Designing a minibinder against Lactococcus excisionase

The target is excisionase from Lactococcus.

Target sequence: MDINNFPDILVSKKQLIDNYFPVFKMKTLEKYMTAIKKDDDFKCIITYGSSRMPMINVKGFFLYLQNRQNKMYK

Starting binder sequence: SEEAEKLALKVAKAIKEDDPEKIVIYAKKLVNALPSEEEYEKYADKVAKLAKNDKNGKKVYKLLKNFWKRKQKQ

Every complex described here is a model, and every binding outcome is a prediction drawn from those models rather than a measurement.

Round 1 makes two binder mutations, D18→F in a loop and V60→E in the fourth helix. D18 grazes target K25, and V60 grazes target V23. The pair is predicted to be strongly deleterious, so the starting design remains the incumbent. The variant cannot be placed reliably on the target. A charge beside nonpolar V23 may be costly, though either mutation could be responsible.

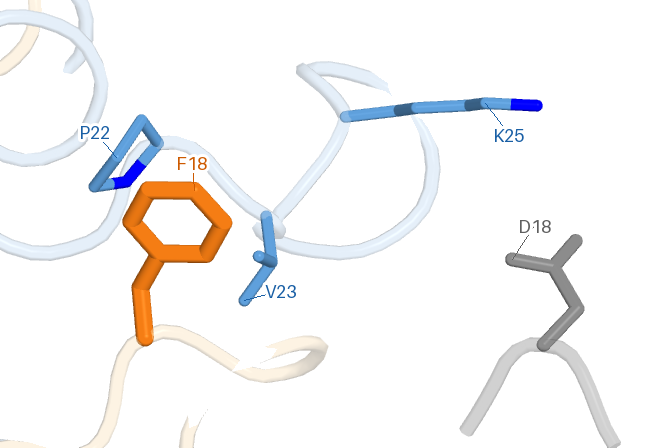
D18→F, laid onto the earlier pose near target P22, V23 and K25, with the old side chain gray, the new one orange and target residues blue. Dashes in these pictures mark polar contacts in a single prediction; the discussion ignores those that don't recur across predictions.

Round 2 tries Y26→L in the second helix and K71→R in the fourth. Y26 hydrogen-bonds to target Y73, while K71 has no lasting contact. The predicted effect is neutral, and the incumbent stays. Neither new residue holds onto the target, suggesting that the bond to Y73 is dispensable.

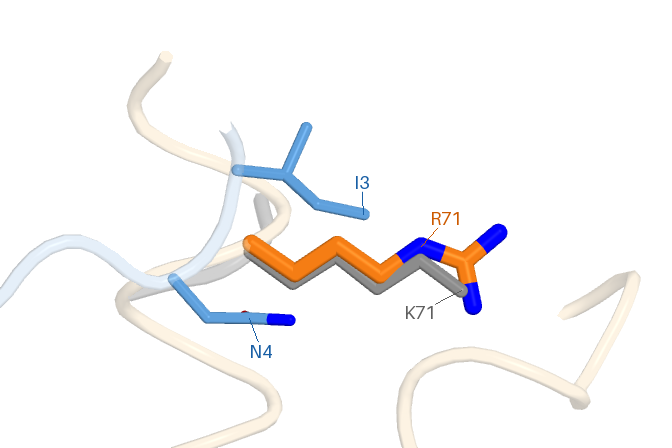
K71→R with target I3 and N4.

Round 3 combines K28→Q in the second helix with Y40→F in the third. K28 rests against target F62, and Y40 makes no regular contact. This variant is predicted to bind better and becomes the incumbent. Q28 still meets F62, and F40 stays off the interface. An uncharged side chain may suit the aromatic neighbor, or F40 may help the binder's fold; the contacts cannot decide.

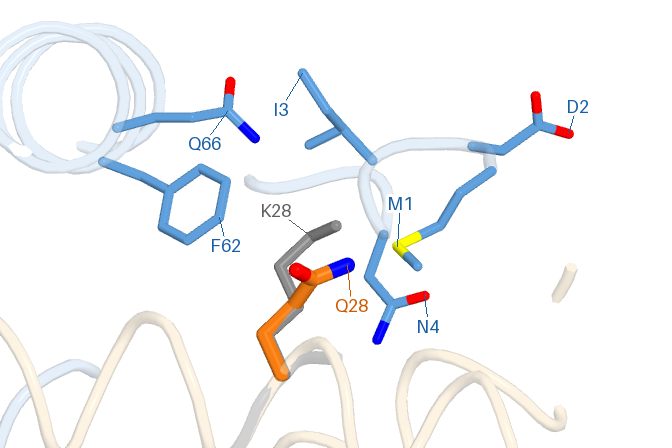
K28→Q with target D2, I3, N4 and F62.

Round 4 introduces K55→N and K59→R in the fourth helix. K55 has no stable contact, while K59 lies against target P22 and V23. Predicted binding is essentially unchanged, and neither mutation is kept. N55 engages nothing, and R59 covers the same residues as lysine, probably because both have a nonpolar stem.

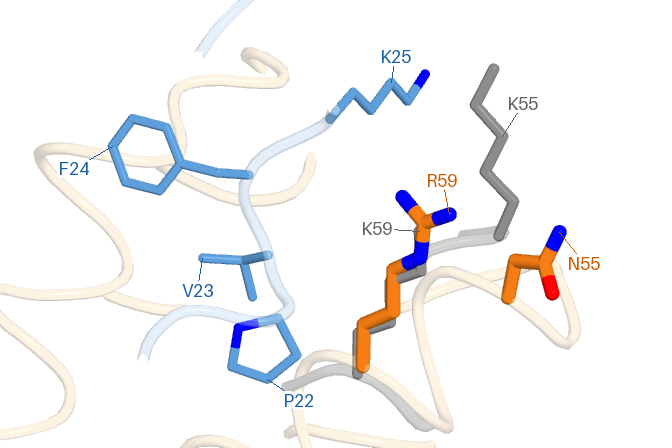
K59→R and K55→N with target P22, V23, F24 and K25.

Round 5 makes N56→M and N66→L on the same helix. N56 does not engage the target, and N66 only brushes its N19. The mutations are predicted to be beneficial, and both enter the incumbent. M56 now reaches target V23, and L66 sits against Y20 and P22. Replacing polar amides with hydrophobic side chains plausibly buries more of this nonpolar patch, though their shares are unknown.

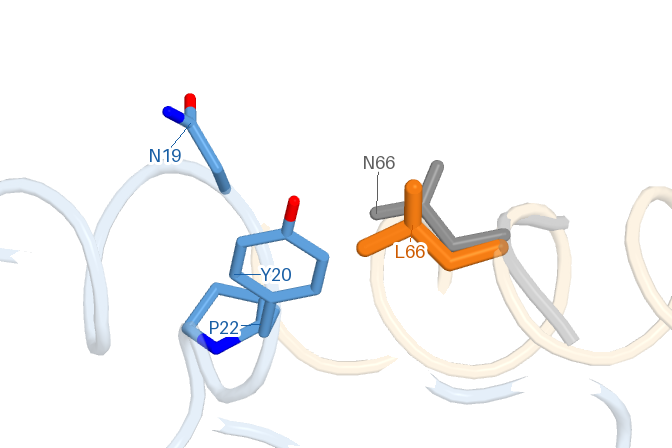
N66→L with target N19, Y20 and P22.

Round 6 pairs E21→K in the second helix with K62→R in the fourth. E21 hydrogen-bonds to target Y32 and Q69, forms a salt bridge with R68, and packs against these and L65. K62 bonds to the backbone of target D18 and leans on P22. The result is predicted to be neutral, leaving the incumbent in place. K21 gives up the salt bridge and the Y32 bond but retains the packing and the Q69 bond. R62 preserves lysine's contacts and also packs against D18. Reach may therefore matter more than charge at position 21, unless R62 masks a loss.

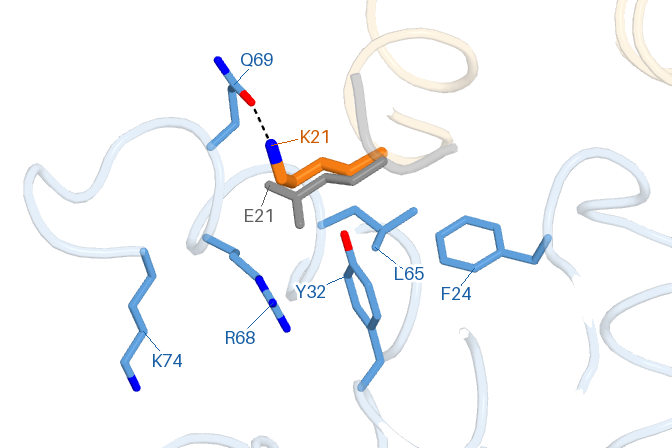
E21→K with target Y32, L65, R68 and Q69.

Round 7 tests Q28→N and K59→E. In the incumbent, Q28 bonds to the backbone of target D2 and touches D2, N4 and F62, while K59 covers P22 and V23. The pair is predicted to impair binding and is dropped. N28 keeps only F62, apparently too short to reach the target's N-terminus. E59 retains the old contacts, although its negative charge could also contribute.

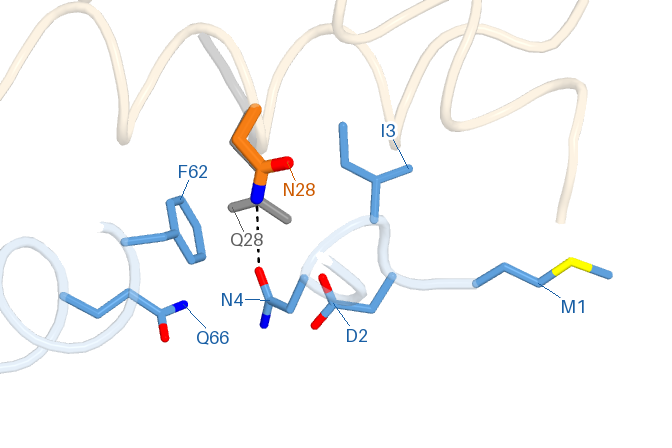
Q28→N with target D2, N4 and F62.

Round 8 brings E21→V and L66→Y. E21 has its polar network with target Y32, R68 and Q69, and L66 lies on Y20 and P22. The variant is predicted to bind worse and is set aside. V21 touches target F24, Y32 and L65 but misses R68 and Q69. Y66 exchanges P22 for F6, and binder V24 loses target F24 and L65. A short branched residue at 21 and a bulky ring at 66 could each disturb the fit.

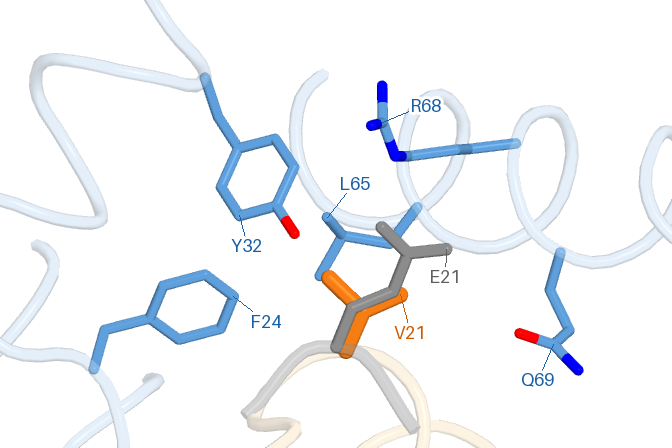
E21→V with target F24, Y32, L65, R68 and Q69.

Round 9 makes V24→E in the second helix along with M56→L. V24 nestles among target F21, F24, F62 and L65, and M56 touches V23. Here the prediction is strongly deleterious, and the incumbent stands. E24 retains only F21, L56 leaves the target, and contacts shift elsewhere. The likeliest cause is the cost of putting a carboxylate into a hydrophobic pocket.

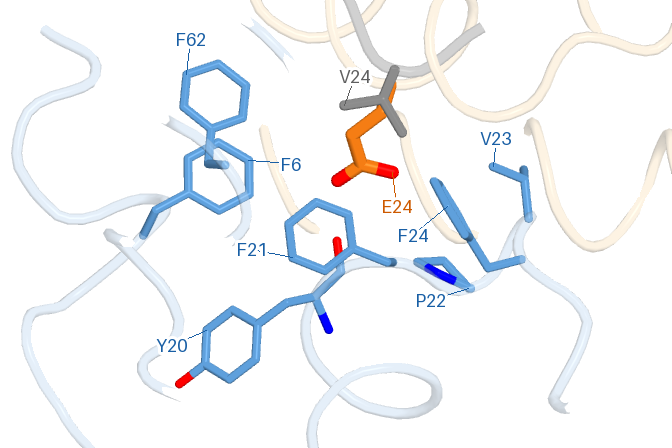
V24→E with target F21, F24 and F62.

Round 10 changes the end of the fourth helix with F67→M and K73→A. F67 packs against target F6, while K73 has no persistent contact. Together they are predicted to improve binding, giving a new incumbent. M67 only skims F6, and A73 touches nothing. Binder L66 trades target Y20 for N19, and binder Q74 packs against N5. These contacts do not readily explain the gain, though alanine may stabilize the helix.

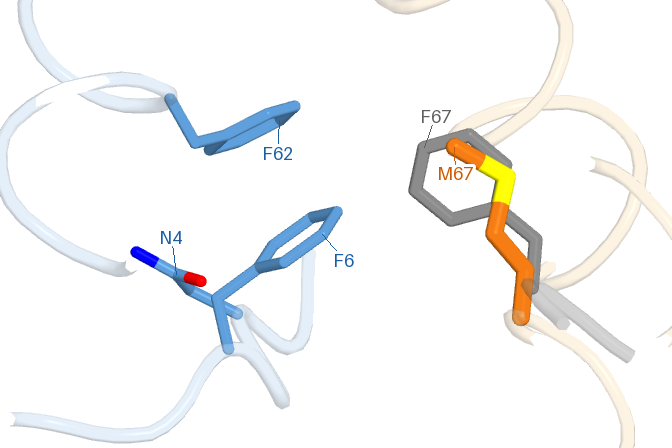
F67→M with target N4, F6 and F62.

Round 11 tries E21→M and K62→P. E21 bonds to target Y32, R68 and Q69, and K62 to the D18 backbone. Binding is predicted to be worse, so neither is adopted. M21 keeps glutamate's packing without its polar bonds, and P62 loses D18 and scarcely reaches P22. Proline, which lacks a backbone amide hydrogen, may also distort the fourth helix.

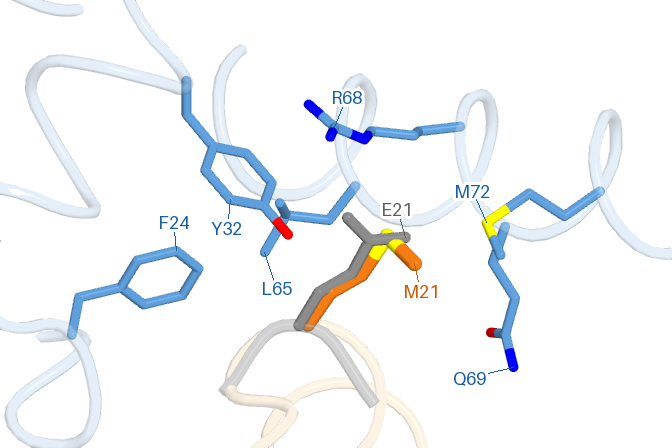
E21→M with target Y32, L65, R68 and Q69.

Round 12 makes Y26→M and N32→D in the second helix. Y26 now only brushes target Q69, while N32 hydrogen-bonds to the I3 backbone. The prediction is neutral, and the incumbent carries on. M26 makes no lasting contact, and D32 loses the bond, staying just within reach of I3. Both interactions seem peripheral.

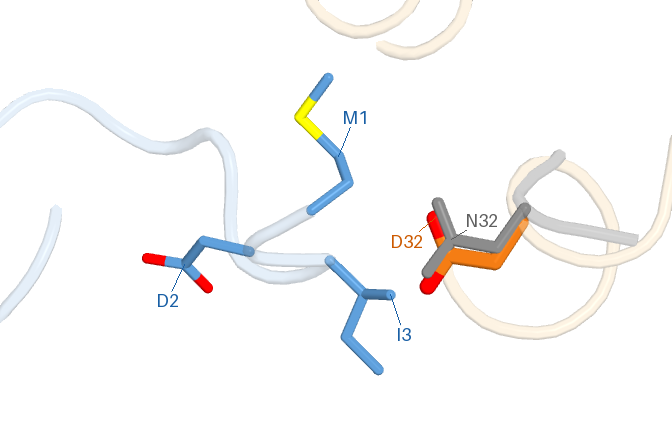
N32→D with target M1, D2 and I3.

Round 13 combines R70→Y in the fourth helix with Q74→E in the binder's tail. R70 lies against target N5 and F6, and Q74 against N5. The combination is predicted to be deleterious and is discarded. Y70 keeps the packing and adds P7 and a backbone hydrogen bond to N5, but E74 hardly touches N5. Binder V24 also loses target F24, and L63 loses P22, so gains at the edge may come at the center's expense.

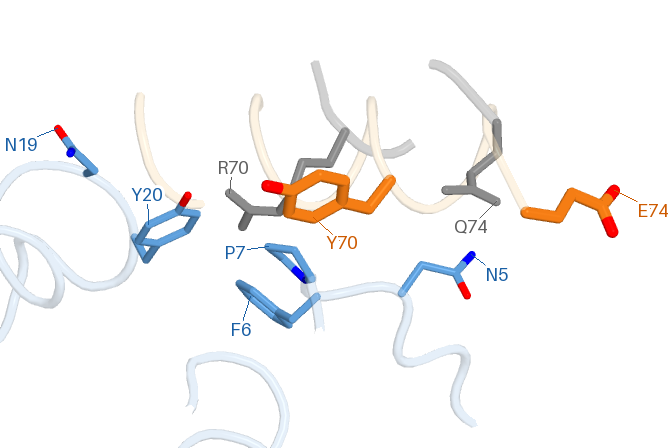
R70→Y and Q74→E with target N5, F6 and P7.

Round 14 introduces M56→H and K71→Y. M56 rests on target V23, and K71 grazes N5. This design is predicted to bind worse and does not replace the incumbent. H56 loses V23, while Y71 remains as marginal as lysine. The more polar histidine may suit this nonpolar spot poorly, but its effect is not isolated.

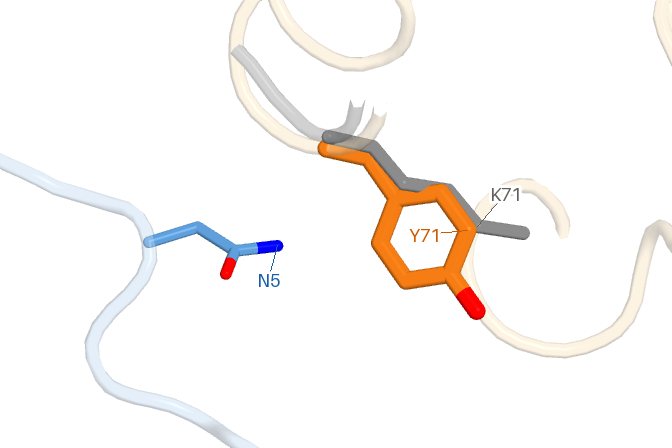
K71→Y with target N5.

Round 15 pairs M56→L with K59→L. M56 touches target V23, and K59 now touches only P22. Predicted binding holds level, and the incumbent is retained. L56 loses V23, but L59 covers both P22 and V23, perhaps compensating. This tolerance points toward V24→E as the main problem in round 9, and suggests that the lost M56 contact may not fully explain round 14.

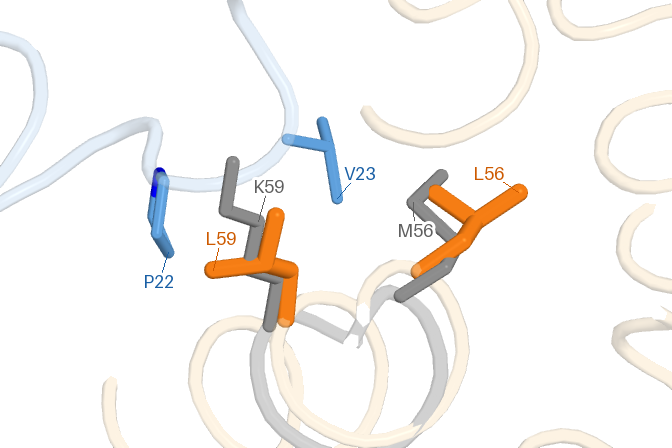
K59→L and M56→L with target P22 and V23.

Round 16 makes K29→Q in the second helix and R70→P in the fourth. K29 brushes target D2, and R70 packs against N5 and F6. The mutations are predicted to impair binding and are not kept. Neither new residue engages the target, and binder Q74 loses N5. Proline probably both removes the packing and disrupts the end of the helix.

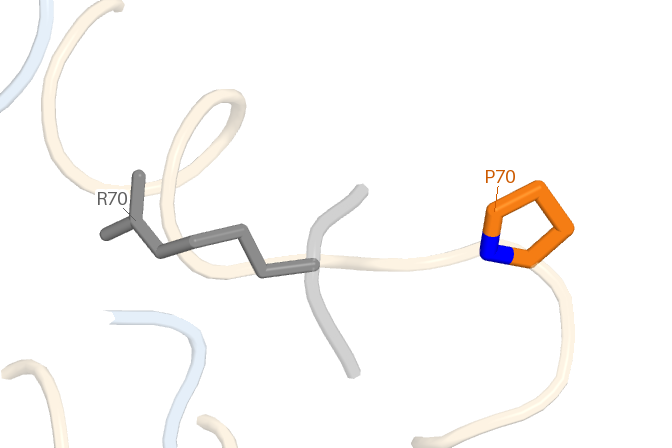
R70→P, with the old binder laid onto the new pose and no target residue close enough to draw.

The best design overall is the incumbent from round 10, carrying K28→Q, Y40→F, N56→M, N66→L, F67→M and K73→A. Its interface is modeled with confidence, and it is predicted to bind far better than the starting design.

Final binder sequence: SEEAEKLALKVAKAIKEDDPEKIVIYAQKLVNALPSEEEFEKYADKVAKLAKNDKMGKKVYKLLKLMWKRKQAQ

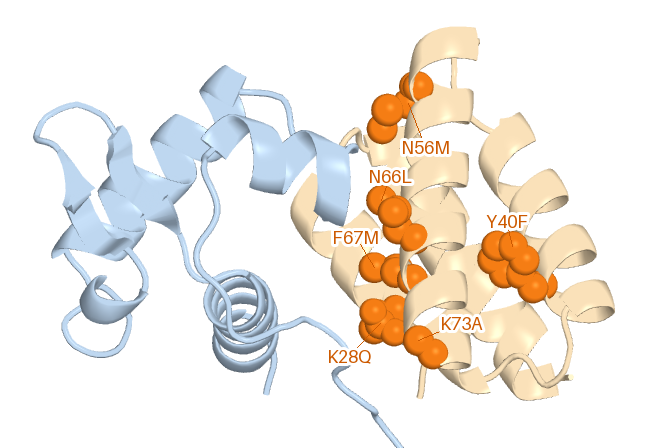
The final complex, with the target pale blue, the binder pale orange and side chains that differ from the start shown as orange spheres.

For this target, the predictions favor a hydrophobic center. Binder V24 fits among target F21, F24, F62 and L65, flanked by P20, I23 and I25. Binder M56, L63 and L66 supply nonpolar cover around target P22 and V23, helped by lysine, arginine or leucine at 59.

Around that center, the models favor long side chains with polar tips: glutamate or lysine at 21 facing target Y32, R68 and Q69, glutamine at 28 beside F62, lysine or arginine at 62 reaching the D18 backbone, and arginine at 70 against N5 and F6. Binder positions 26, 32 and 55 appear more forgiving.

Since every mutation is tested with a partner, the cautions are inferences. The predictions argue most against negative charge near the hydrophobic center, at binder position 24 and possibly 59 and 60. They also disfavor proline in the fourth helix, shorter side chains at 21 and 28, and tyrosine at 66 or 70.